# Reshaping a minibinder for the acetolactate synthase small subunit

Our target was the small subunit of acetolactate synthase from Gammaproteobacteria.

Target sequence: MKRIISVLMENAPGALSRIVGVFSQRGYNVDSLCVAPTDDASLSRLTIITHGDDKVIEQITKQVNKLIDVLKVVDLTEGTHIERELMLIKVATRTESVRAEVKRNSDIFRARIVDVNVNNYTIEITGTTDKLDAFATTMGQCAEIIESSRTGVCGLARGDRALRP

Starting binder: GYEEIYEKAKELMKENKEDVLYLAEKFLERGGSEDEAAVVVAYMIEFILDEDLTDEEKEIYKEAFKEVLKEFKQ

Every structure and binding effect you will meet here was predicted, and none was measured.

## 1. K26R/Y43D/D52W

We begin with K26R/Y43D/D52W on the binder: predicted affinity decreased relative to the starting design. The swaps kept a positive charge in helix 2, replaced a ring with an acid in helix 3, and did the reverse in a loop. Neither design could be placed reliably on the target, so we had no contacts to explain the drop. The start remained our working design.

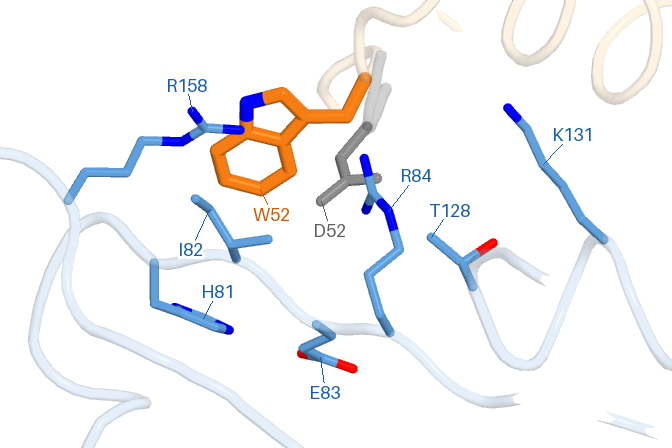
D52W near target Arg84, Thr128 and Arg158, with the old side chain gray, the new one orange and the target's residues blue. Here and below, any dashes link polar atoms that lie close in one sampled model; the text follows the consensus of the predictions, so the two can differ.

## 2. F47S/I48Y

Next, F47S/I48Y in helix 3 was expected to strengthen the complex, and a defined pose now emerged. Binder Ser47 rested against target Lys131, while Tyr48 hydrogen-bonded to the backbone of target Ile108 and lay against Arg110. Trading two purely hydrophobic side chains for ones with hydroxyls plausibly suited this partly polar patch. We cannot divide the credit, and both swaps entered the working design.

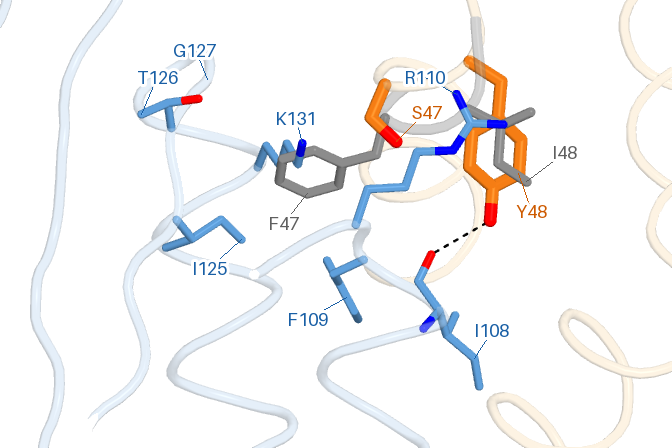
F47S/I48Y beside target Ile108, Phe109, Arg110 and Lys131.

## 3. Y22R/E46H/Y48W

With Y22R/E46H/Y48W, the complex was predicted to form much less readily, and the pose became uncertain. Binder Tyr22, in helix 2, had leaned on target Arg104 and Ile108, so arginine there risked repulsion from Arg104. The variant also replaced Glu46, which had hydrogen-bonded to target Thr128, and the newly acquired Tyr48. Any of these losses could have mattered.

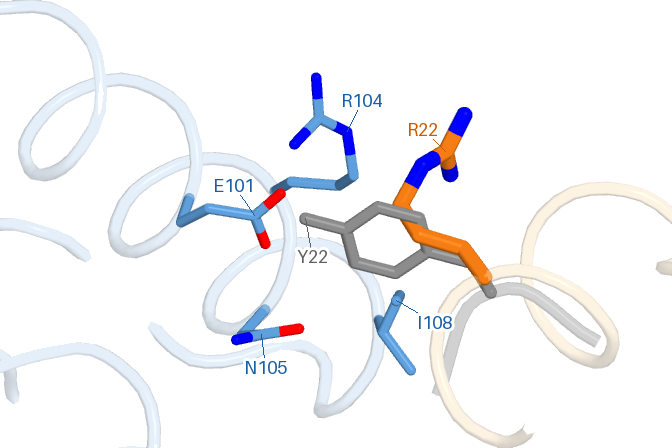
Y22R with target Glu101, Arg104, Asn105 and Ile108.

## 4. Y43R/Y48W

For Y43R/Y48W, modelled affinity fell below the working design's, again without a dependable pose. Binder Tyr43 had sat against target Asp130 and Ala134. You might expect arginine to pair with that aspartate, but we saw no net benefit. Tryptophan at 48, lacking tyrosine's hydroxyl, may have given up the bond to the target backbone.

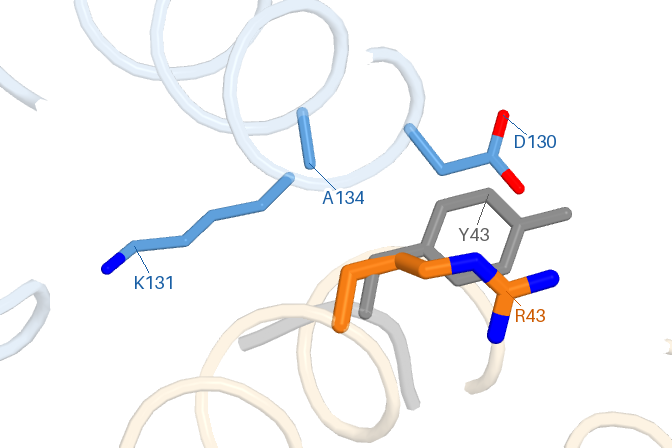
Y43R facing target Asp130, Lys131 and Ala134.

## 5. E18S/Y22D

E18S/Y22D, both in helix 2, was expected to weaken the complex greatly, and left no trustworthy pose. Binder Glu18 had only grazed target Arg104, so suspicion fell more on Tyr22. Aspartate offered a charge complementary to Arg104, but little surface with which to cover target Ile108.

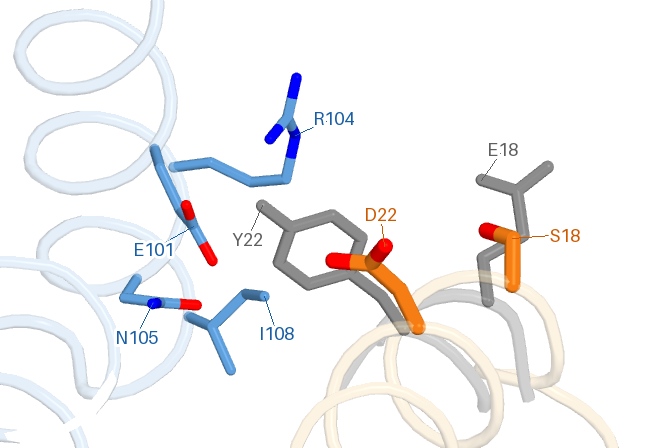
E18S/Y22D near target Arg104 and Ile108.

## 6. Y22E/D52N

When the binder took on Y22E/D52N, the prediction was a complex that formed far less readily, with its placement unresolved. Even the longer acid was probably a poor substitute for the Tyr22 ring. Meanwhile, neutral asparagine could not keep the salt bridge from binder Asp52 to target Arg84.

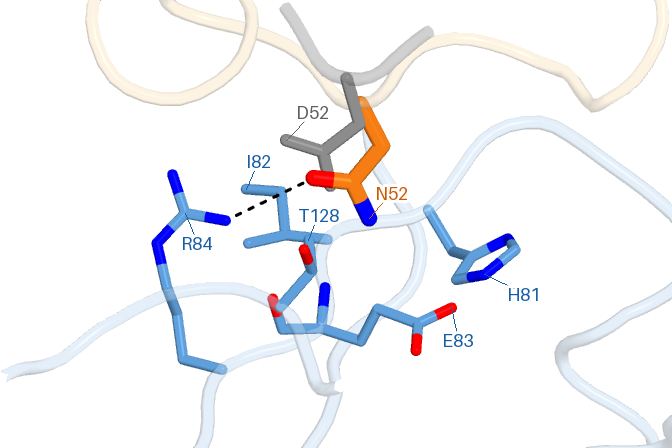
D52N beside target His81, Ile82, Glu83, Arg84 and Thr128.

## 7. V40A/D52W

Then came V40A/D52W, and computed affinity dropped sharply, with no clear pose. Binder Val40, in helix 3, had merely brushed target Phe109, Ala134 and Thr138. Tryptophan at 52 removed the charge that paired with target Arg84 and added considerable bulk. That seemed the likelier cause, although it was not tested alone.

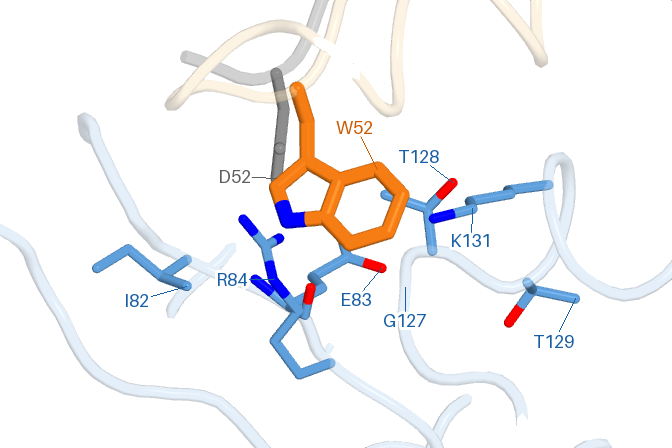
D52W near target Arg84, Thr128 and Lys131, with the variant laid onto the earlier design's pose.

## 8. F27K/M44F/E46D

F27K/M44F/E46D was predicted to weaken the complex severely, and it could not be positioned with confidence. Binder Phe27 had covered target Thr137 and Gln141, Met44 had nestled against target Ile108 and Phe109, and Glu46 had reached target Thr128. A charge replacing a ring, a rigid ring replacing a flexible chain, and a shortened acid could each have spoiled the fit.

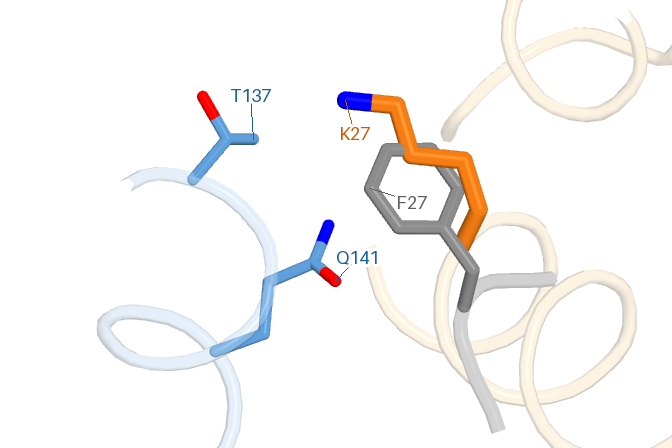
F27K next to target Thr137 and Gln141.

## 9. L23P/E51L/D52Y

After L23P/E51L/D52Y, the complex was expected to form much less readily, and no settled pose survived. Binder Leu23 had rested on target Phe109, and proline probably disturbed both that contact and helix 2 itself. In the binder's loop, Glu51 had only skimmed target Arg158, but Asp52 once more lost the charge behind its salt bridge.

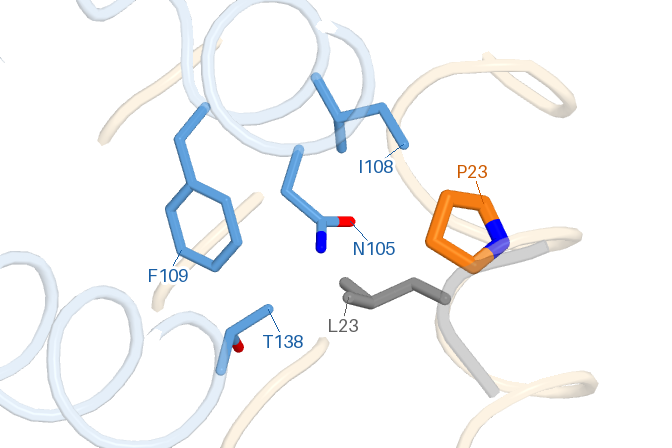
L23P near target Asn105, Ile108, Phe109 and Thr138, with the variant laid onto the earlier design's pose.

## 10. D19T

Now a single swap, D19T: predicted affinity decreased, and the pose was no longer reliable. Binder Asp19, in helix 2, had formed a salt bridge with target Arg104 while touching Ile108. Threonine is similar in size but neutral, which suggests that the charge mattered. We stayed with the design carrying F47S/I48Y.

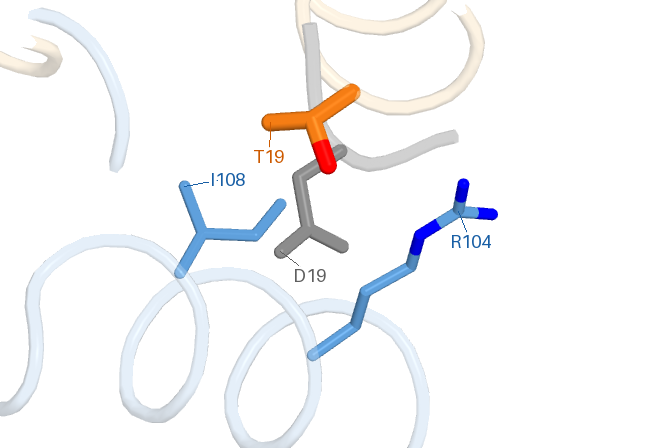
D19T beside target Arg104 and Ile108.

## 11. Y43G

Y43G was expected to strengthen the complex greatly. Where the tyrosine had pressed on target Asp130 and Ala134, glycine made only light contact with those residues, Phe109 and Lys131.

Why would removing a side chain help? Look at its neighbours. Binder Val40 now settled on target Thr137, and Ser47 gained a hydrogen bond to the backbone of target Phe109. Binder Asp55 was no longer near the like-charged target Asp130, although binder Glu46 now was. My reading is that the ring had kept helix 3 from seating properly, as bulky arginine may also have done. Gly43 joined the working design.

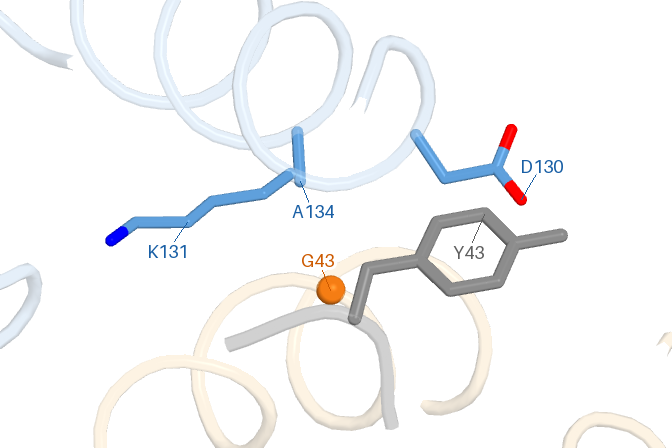
Y43G by target Asp130, Lys131 and Ala134.

## 12. Y22V

With Y22V, the modelled complex formed less readily. Binder Tyr22 had lain across target Arg104 and Ile108, whereas valine hardly reached Arg104 and lost Ile108 altogether. This isolated swap suggested that hydrophobicity was not enough, and that the position needed a ring's reach.

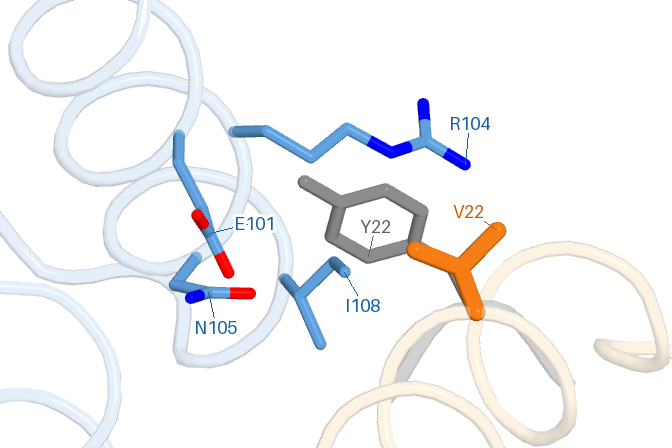
Y22V with target Glu101, Arg104, Asn105 and Ile108.

## 13. E18R/E51A

For E18R/E51A, computed affinity declined. In the working design, binder Glu18 had by now formed a salt bridge with target Arg104, and arginine put a like charge in its place. Ala51 gave up only a faint contact with target Arg158, so the charge reversal was the more likely culprit.

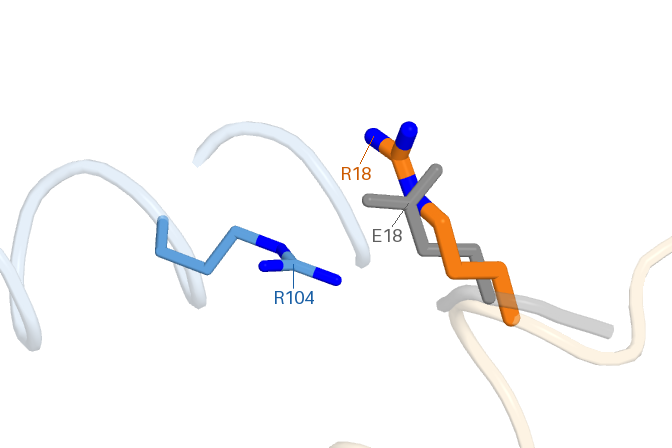
E18R opposite target Arg104.

## 14. N16Y/K26M/E29D

N16Y/K26M/E29D was predicted to strengthen the complex. Binder Lys26 had scarcely met target Glu101, whereas methionine fitted against target Thr138. Tyr16, in a loop, made a new, light contact with target Arg110, and position 29 had no lasting contact before or after.

Elsewhere, binder Phe27 gained contact with target Thr138 and Tyr48 with target Ile108, while binder Arg30 left target Cys142. Better nonpolar packing is a reasonable explanation, though no swap was isolated. We carried all three forward.

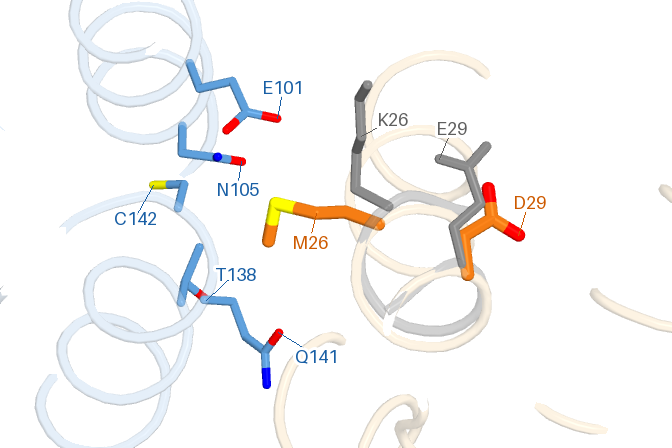
K26M/E29D near target Glu101, Thr138, Gln141 and Cys142.

## 15. E7Q/F27W

Given E7Q/F27W, the complex was expected to form less readily. Binder position 7, in helix 1, made no steady contact either way. Trp27 kept target Thr137 and Gln141 but lost Thr138. Binder Met26 also shifted from target Thr138 to Cys142, and Val40 came away from target Thr137. The larger ring seems to have unsettled its neighbours.

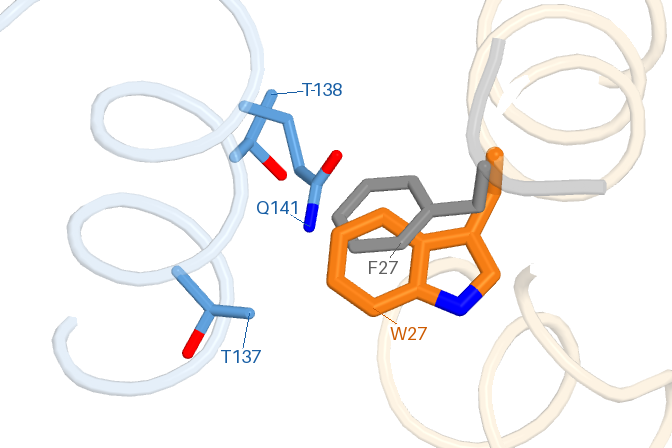
F27W against target Thr137, Thr138 and Gln141.

## 16. Y22F/Y48L/K58M

With Y22F/Y48L/K58M, predicted affinity fell far below the working design's. Binder Phe22 preserved the packing on target Arg104 and Ile108. Leu48, however, lost both the backbone hydrogen bond and the packing at target Ile108, and only grazed Arg110. Met58, in helix 4, still touched target Asp130 but lacked lysine's salt bridge.

Binder Ser47 also lost its hydrogen bonds to target Phe109 and Lys131, and its packing on Arg110. New packing by binder Met26 and Arg30 on target Gln141, and by Val40 on target Ala134, apparently could not make up for these losses.

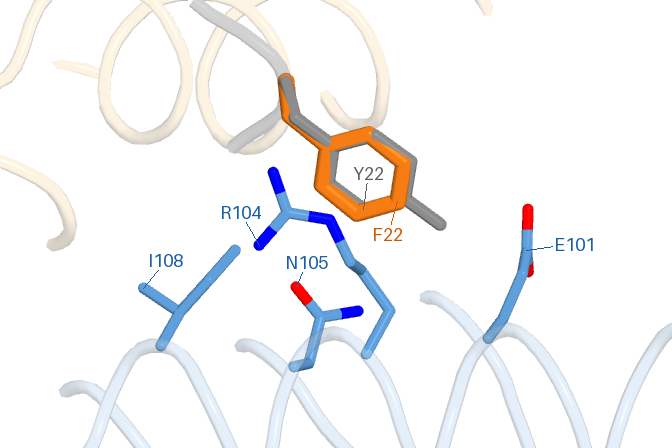
Y22F alongside target Glu101, Arg104, Asn105 and Ile108.

## What the predictions favored

The best design was variant 14, carrying N16Y/K26M/E29D/Y43G/F47S/I48Y. It had a confidently modelled interface and was predicted to bind far better than the start.

Final binder: GYEEIYEKAKELMKEYKEDVLYLAEMFLDRGGSEDEAAVVVAGMIESYLDEDLTDEEKEIYKEAFKEVLKEFKQ

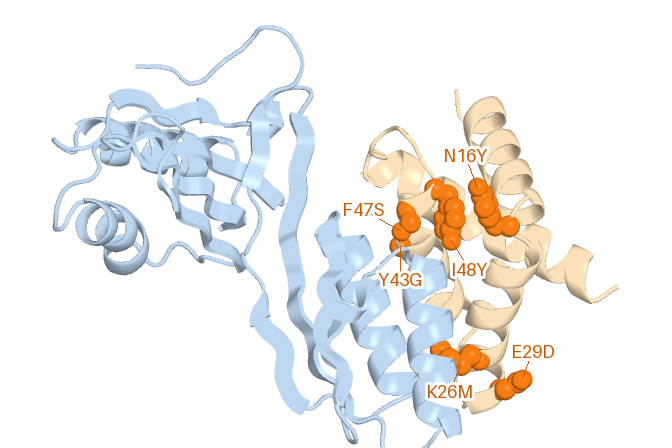
The whole final complex, with the target pale blue, the binder pale orange and the side chains that differ from the start as orange spheres.

So what did this target want? On binder helix 2, the predictions favored a ring at 22 over target Arg104 and Ile108. They also favored nonpolar Leu23, Met26 and Phe27 around target Thr138. On helix 3, they favored Val40 on target Thr137, Met44 on Ile108 and Phe109, and glycine at 43, apparently to make room. Ser47 and Tyr48 supplied hydrogen bonds to the target backbone.

Around that core, the models favored complementary charges: binder Glu18 and Asp19 toward target Arg104, Asp52 toward Arg84 and Arg158, Arg30 toward Glu101, and Lys58 toward Asp130.

The predictions argued against bulk at binder position 43, a small residue at 22 and a neutral threonine at 19. More tentatively, since these swaps came in combination, they disfavored a charge at 22, positive charge at 18, proline at 23, lysine or tryptophan at 27, and giving up Tyr48 or Asp52.